The target is an MmcQ/YjbR family DNA-binding protein from Devosia sp.

Target sequence: MSSEPEIDRMLRLCAERGLPAVTIGTSYGRPALKVGPRSFAAVRNPGEMVLHCPLEHKELLMEMAPQLYWQTEHFRGWPGLLVRLDAISDEELGLRLEDAWRFRASRRLQRSFAERRPA

Starting nanobody, numbered sequentially along the chain: QVQLAESGGGLVQAGGSLRLSCAASGRTSSLNIMGWFRQAPGKERDFVAGIIVNGVLTYYADSVKGRFTITRDNYKNTLYLQMDSLKPEDTAVYYCKGLDSGPSPDDYRLVWGQGTLVTVSS

A model of the two together, with the target as the first chain:
């Protein structure tokens, strides 16, 4: 198990990918990453992250990798799911955090990011 | 935008093998998750196998573990499904799907192909 706090691992991965406007705040009393006023990921319990994600995307993730991605009944119909932080690699976690950032970021901010980071 | 095209389906006897291909074109660097799904006539779509970027992690439905192998050739931008020890219950249209996570809002979406039919005769 990494000695790095979970929220700091998540923030570091966002920084490595150049995601602008990411700050640490809270969501329902838990550490969270925010883009502007909106959270896109949060630590729920030790080893568990809530990740904001469109409904059809989360179904693909849970079908493909149920040992990494799941939901409780509370999450059904909500655009988000749970991620096992101690099982997911940094490479994949970084990709998921960028996806969530894009899902929650304003269109202006997304456009600014696209211009700085060629496709 | 990314486009996916499946090929390699056909008729094969039980116990035989087929290799399906899913050729990706367009801005393929934004495809970080891909997978194979299948749908038999009158049935719901079932997950078959998935692969995460650079082939580091692979996932399989229980019904195909040990018989099917998913791989990705990043040089050719092609996803493969090697299907061995085929059974009649493997008969279905097989679809390739991916999550396009490109940098613009219009790139953050599921992409999928038209499918390729696999028929396994007894």
């Amino acid at each position: 198990m990494s000695s790095e706090p979970e929220i700091d691992r998540m923030l570091r991965l966002c920084a490595e990918r150049g995601l602008p406007a990411v700050t640490i705040g809270t969501s329902y009393g838990r550490p969270a990453l925010k883009v502007g006023p909106r959270s896109f990921a949060a630590v729920r319990n030790p080893g568990e992250m809530v990740l904001h994600c469109p409904l059809e995307h989360k179904e693909l993730l849970m079908e493909m990798a149920p040992q990494l991605y799941w939901q409780t009944e509370h999450f059904r119909g909500w655009p988000g799911l749970l991620v096992r932080l101690d099982a997911i690699s940094d490479e994949e976690l970084g990709l998921r955090l960028e996806d969530a950032w894009r899902f929650r970021a304003s269109r202006r901010l997304q456009r600014s990011f696209a211009e700085r980071r060629p496709a | 935008q990314v486009q996916l095209a499946e090929s390699g389906g056909g008729l094969v006897q039980a116990g035989g093998s087929l290799r399906l291909s899913c050729a990706a074109s367009g801005r393929t660097s934004s495809l970080n998750i891909m997978g194979w799904f299948r749908q038999a006539p009158g049935k719901e779509r079932d997950f078959v196998a998935g692969i995460i970027v650079n082939g580091v992690l692979t996932y399989y439905a229980d019904s195909v573990k040990g018989r099917f192998t998913i791989t990705r050739d990043n040089y050719k931008n092609t996803l493969y499904l090697q299907m061995d020890s085929l059974k009649p219950e493997d008969t279905a249209v097989y679809y390739c799907k991916g999550l396009d996570s490109g940098p613009s809002p219009d790139d953050y979406r599921l992409v999928w192909g038209q499918g390729t039919l696999v028929t396994v005769s007894s």

All structures and effects on binding described here are computed predictions, not laboratory measurements.

Variant 1. What does I33→S, in the binder's CDR1, do to binding?

Result: Predicted affinity is about the same. Isoleucine rests against target M64, whereas the smaller serine only grazes L60 and M64, and binder Y108 loses contact with target H57 and F103. These contacts appear dispensable here. The starting design remains the parent sequence.

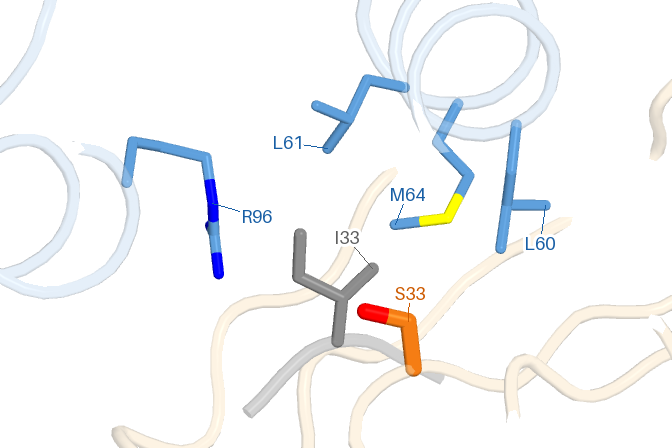
I33→S near target L60 and M64, with the old side chain gray, the new one orange and target residues blue. Dashes in these pictures mark polar contacts in a single prediction; the text follows the consensus of the predictions, so the two can differ.

Variant 2. How does G50→L, in CDR2, fare?

Result: It is predicted to bind worse and is dropped. Glycine lies just within reach of target M64, so there may be too little room for leucine. The variant has no reliable modelled pose to confirm this.

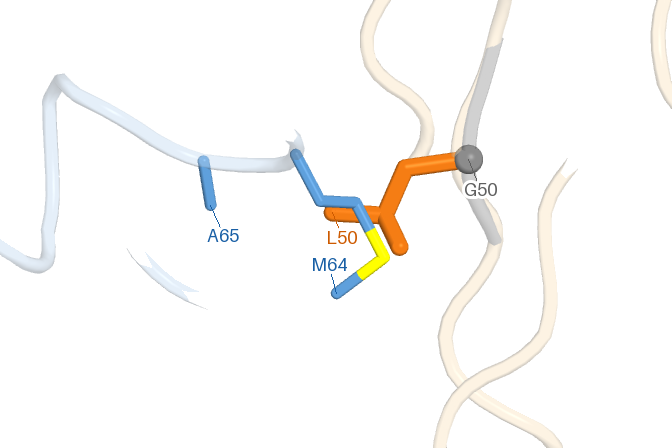
G50→L beside target M64 and A65.

Variant 3. What follows from Y59→L/L99→Y/Y108→H/L110→V, spanning CDR2 and CDR3?

Result: Predicted affinity is lower, so the parent sequence stays. In the parent, binder Y59 meets target M64 and A65, L99 meets H57, L110 meets E56, and Y108 lies against P54, H57, R102 and F103. The variant cannot be placed with confidence, and no single substitution can be blamed.

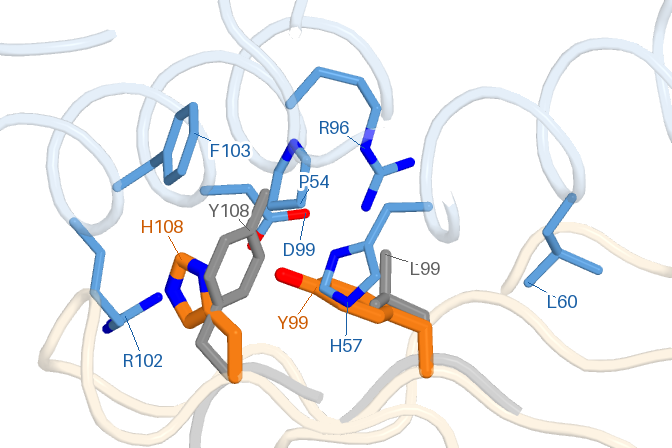
Y108→H and L99→Y among target P54, H57, R102 and F103.

Variant 4. Does I33→L, in CDR1, make a difference?

Result: Predicted binding is essentially unchanged. Leucine keeps the hydrophobic contact with target M64 and adds L60, while binder Y108 loses target F103. Like serine, it is tolerated but not adopted.

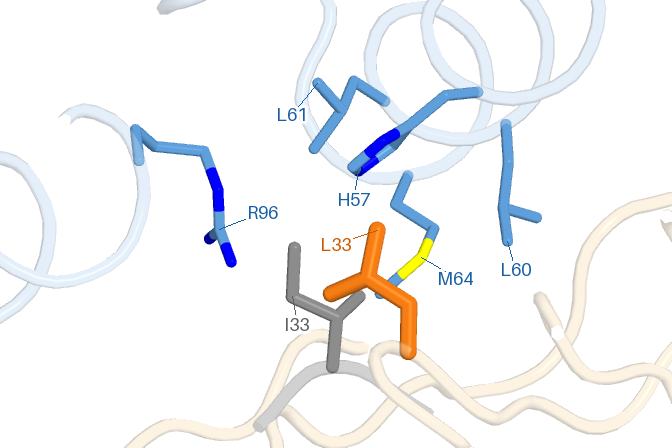
I33→L near target H57, L60 and M64.

Variant 5. What is the effect of Y59→R, in CDR2?

Result: This substitution is predicted to boost binding greatly. Where tyrosine lies against target M64 and A65, arginine hydrogen-bonds to the backbone of E63 and touches P66. The binder also shifts, bringing its V53 against target E91 and E92 and its P103 against target R117. The gain may owe as much to this repositioning as to arginine's long, hydrogen-donating side chain. The variant becomes the parent sequence.

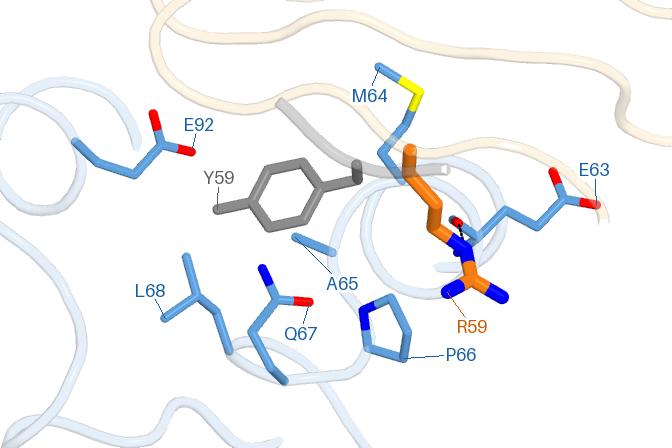
Y59→R with target E63, M64, A65 and P66.

Variant 6. How does binding respond to L110→N, in CDR3?

Result: Predicted affinity is far lower, and leucine stays. It sits against target E56 and H57, while the asparagine variant has no dependable pose. A polar amide may be unable to replace that packing in this parent sequence.

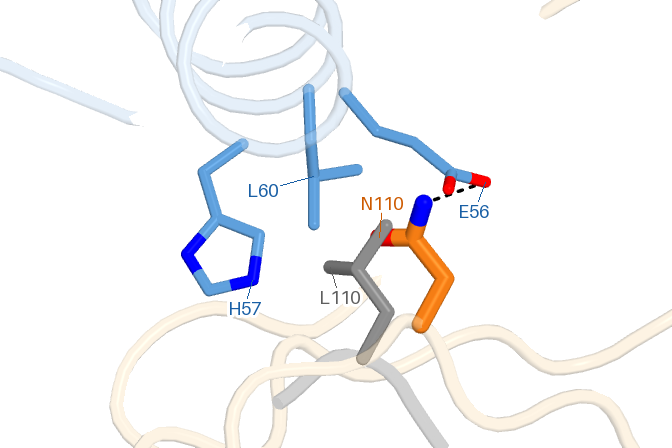
L110→N near target E56, H57 and L60.

Variant 7. What about L99→H, also in CDR3?

Result: The variant is predicted to bind much worse and is set aside. Leucine leans on target H57, and a more polar ring may suit that spot poorly in this background. With the variant's placement uncertain, the contacts cannot settle the cause.

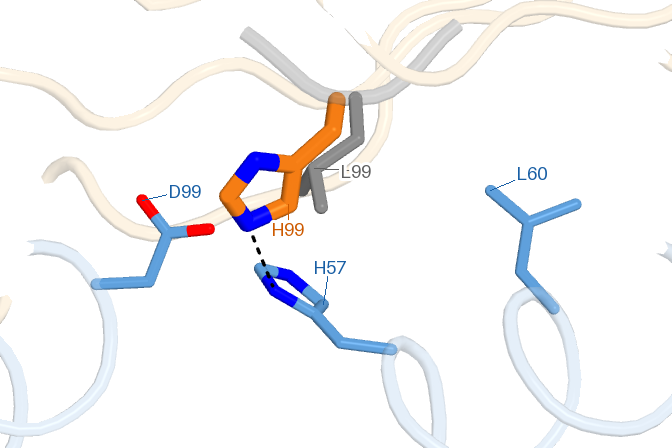
L99→H near target H57, L60 and D99.

Variant 8. What happens with I52→E, in CDR2?

Result: Predicted affinity is higher. Isoleucine's contact with target M64 gives way to a salt bridge with target R96, which plausibly outweighs repulsion from nearby target E92. The pose shifts again: binder L57 reaches target E92, and binder R59 touches A65 and forms a salt bridge with E92. Meanwhile binder R27 leaves target A119, and binder N32 loses target L95 and its hydrogen bond to R96. E52 joins R59 in the parent sequence.

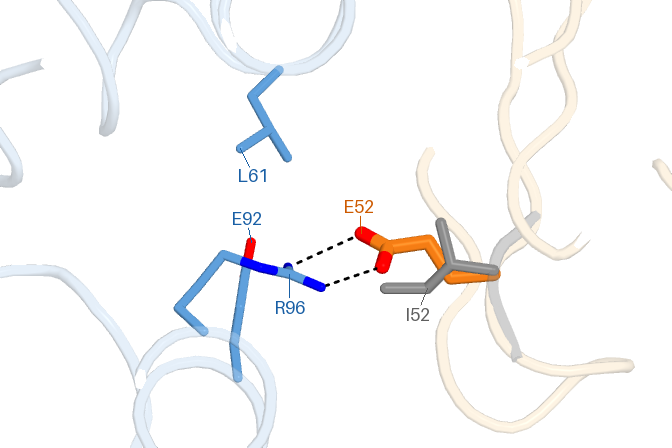
I52→E with target L61, E92 and R96.

Variant 9. What does I33→S/R59→Y/L99→H/L110→N, across all three CDRs, do?

Result: The combination is predicted to bind better and becomes the parent sequence. Binder S33 exchanges packing against target H57, L60 and M64 for a hydrogen bond to H57. Binder Y59 keeps target A65, adds M64, and replaces the salt bridge to E92 with packing and a hydrogen bond, removing a positive charge near target R96.

Binder H99 lies against target E56 and H57, as leucine does. Binder N110 gives up target E59 and L60 but keeps its packing and main-chain hydrogen bond with E56, adding a hydrogen bond to that residue's backbone. Elsewhere, binder N32 gains target H57 and a hydrogen bond to D99, and binder F47 meets target E63.

No one substitution earns the credit. L99→H and L110→N each sharply diminish predicted binding alone in an earlier parent, so their effects seem to depend on the accompanying substitutions or on the pose that comes with E52.

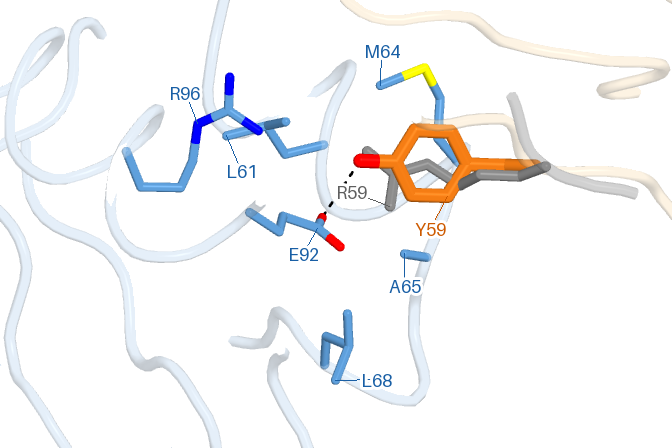
R59→Y among target M64, A65, E92 and R96.

Variant 10. What if E52→I restores the original CDR2 residue?

Result: The reversal is predicted to diminish binding sharply, so E52 stays. Isoleucine returns to target M64, giving up L95 and the salt bridge to R96. Binder N54 loses its hydrogen bond to target E91, and binder L57 loses E91 and L95, although binder S33 gains target L60. Glutamate probably anchors CDR2 against the helix carrying R96.

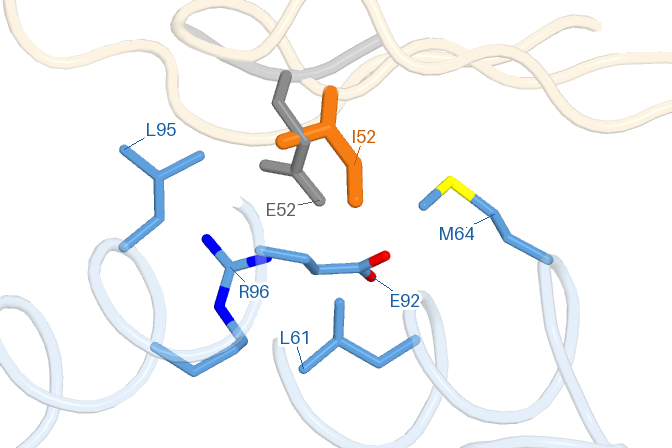
E52→I near target M64, E92, L95 and R96.

Variant 11. How does H99→F, in CDR3, compare with its parent?

Result: Predicted affinity holds about level, and H99 is retained. Phenylalanine keeps target E56 and H57 and adds P54, suggesting that either ring serves. The backbone of binder P103 gains a hydrogen bond to target R107, while binder N32, L57 and P105 lose target H57, L95 and F103, respectively.

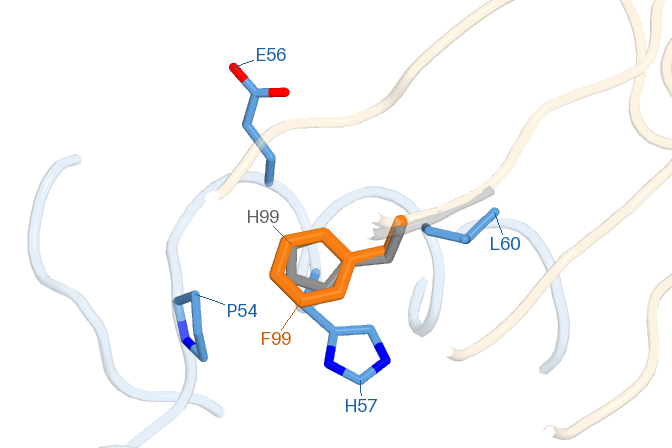
H99→F beside target P54, E56 and H57.

Variant 12. What comes of N110→H, in CDR3?

Result: It is predicted to bind far worse and is rejected. Histidine preserves the packing and main-chain hydrogen bond with target E56 but lacks asparagine's side-chain bond to the E56 backbone. Binder L57 and K97 also lose target L95 and L60, respectively, while binder H99 gains target P54. The amide's reach and geometry seem important in this pose.

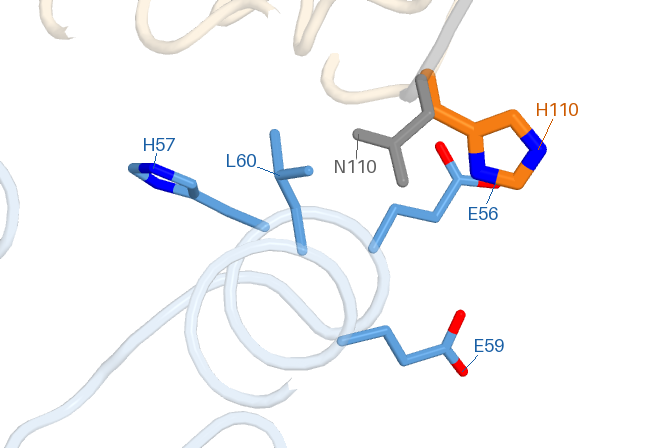
N110→H near target E56, E59 and L60.

Variant 13. How does E52→L/V53→T/L57→F/R109→Y, in CDR2 and CDR3, turn out?

Result: Predicted affinity is much lower, and the parent sequence stands. Leucine cannot form E52's salt bridge with target R96, and phenylalanine adds bulk where binder L57 meets target E91, E92 and L95. Binder V53 and R109 only brush target L95 and E56, respectively. Losing the salt bridge would fit variant 10, but no trustworthy pose emerges and the effects cannot be separated.

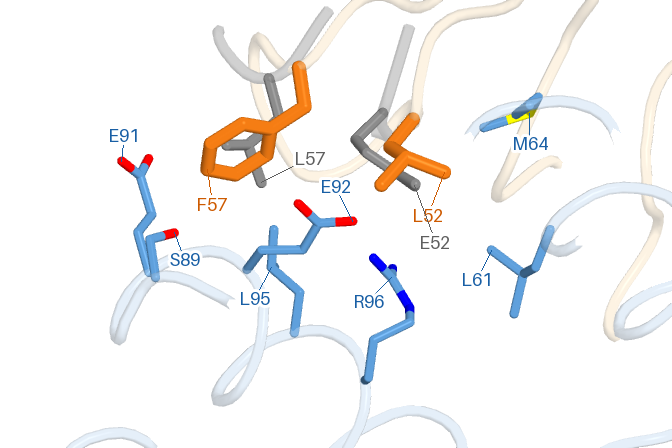
E52→L and L57→F with target E91, E92, L95 and R96.

Variant 14. Does Y59→H, in CDR2, alter binding?

Result: The model predicts little change, and Y59 stays. Histidine no longer packs against target E92 but still hydrogen-bonds to it and covers M64 and A65. A smaller polar ring apparently does much the same job.

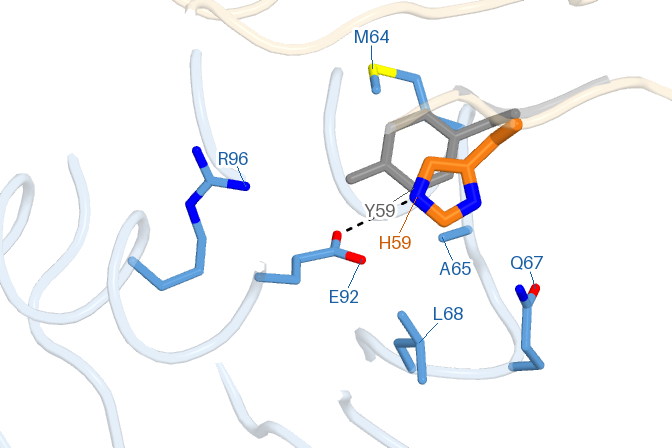
Y59→H near target M64, A65 and E92.

Variant 15. What is the outcome of N32→R/G50→I/I51→K/R109→W, across the three CDRs?

Result: The set is predicted to diminish binding greatly and is discarded. In the parent, binder N32 touches target H57 and hydrogen-bonds to D99, binder G50 and I51 skim target M64, and binder R109 skims E56. Added bulk or charge could disturb this fit, but the variant's pose is too uncertain to show how.

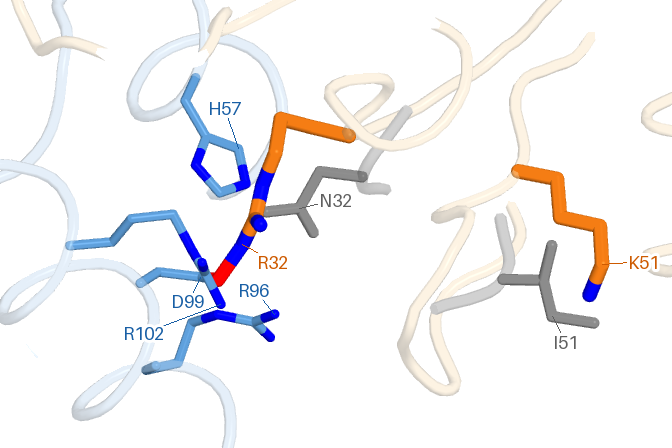
N32→R and I51→K with target H57, R96, D99 and R102.

Variant 16. What does Y59→T, in CDR2, do?

Result: Predicted affinity is lower, so tyrosine is kept. Threonine scarcely reaches target M64 and loses A65 and E92. Binder F47 also loses target E63, though binder S33 gains M64. Despite its hydroxyl, threonine is probably too short to span the gap as tyrosine and histidine do.

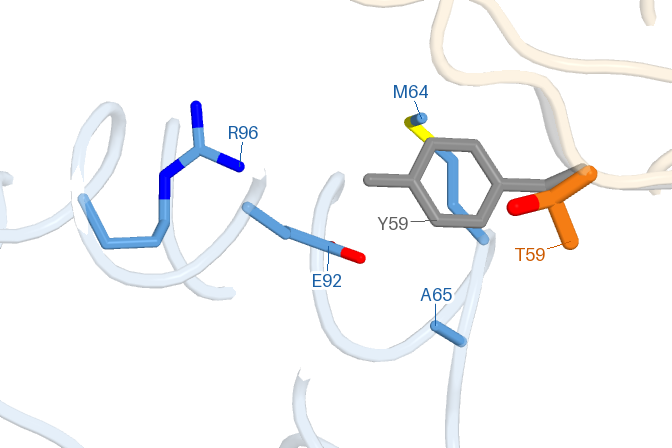
Y59→T near target M64, A65 and E92.

The best design overall is variant 9, which carries I33→S/I52→E/L99→H/L110→N relative to the start and is predicted to bind far better, with a confidently modelled interface.

Final sequence: QVQLAESGGGLVQAGGSLRLSCAASGRTSSLNSMGWFRQAPGKERDFVAGIEVNGVLTYYADSVKGRFTITRDNYKNTLYLQMDSLKPEDTAVYYCKGHDSGPSPDDYRNVWGQGTLVTVSS

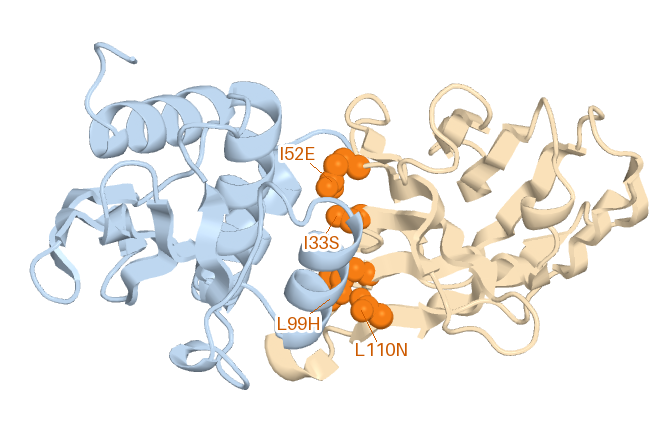
The final complex, with the target pale blue, the binder pale orange and side chains that differ from the start as orange spheres.

Against this target, the predictions favor a binder that covers the hydrophobic patch at target L60 and M64 and places polar partners around it. Binder framework residues F37 and F47 cover that patch, while binder K97 forms a salt bridge with target E63. The best-supported choices are glutamate at binder position 52, pairing with target R96, and asparagine at 110, bonding to the backbone of target E56 in the final pose.

In that setting, binder position 59 favors a hydrogen-bonding ring, tyrosine or histidine, that spans target M64 and E92, and position 99 accepts histidine or phenylalanine against target E56 and H57. Small polar binder residues N32, S33 and N54 bond to target D99, H57 and E91, respectively. Binder L57 adds packing around target L95, as binder P105 and Y108 do around target F103.

The predictions disfavor a hydrophobic residue at binder position 52, threonine at 59, histidine at 110 and probably bulk at 50. They favor H99 and N110 within the final combination, but not as isolated substitutions in the earlier background.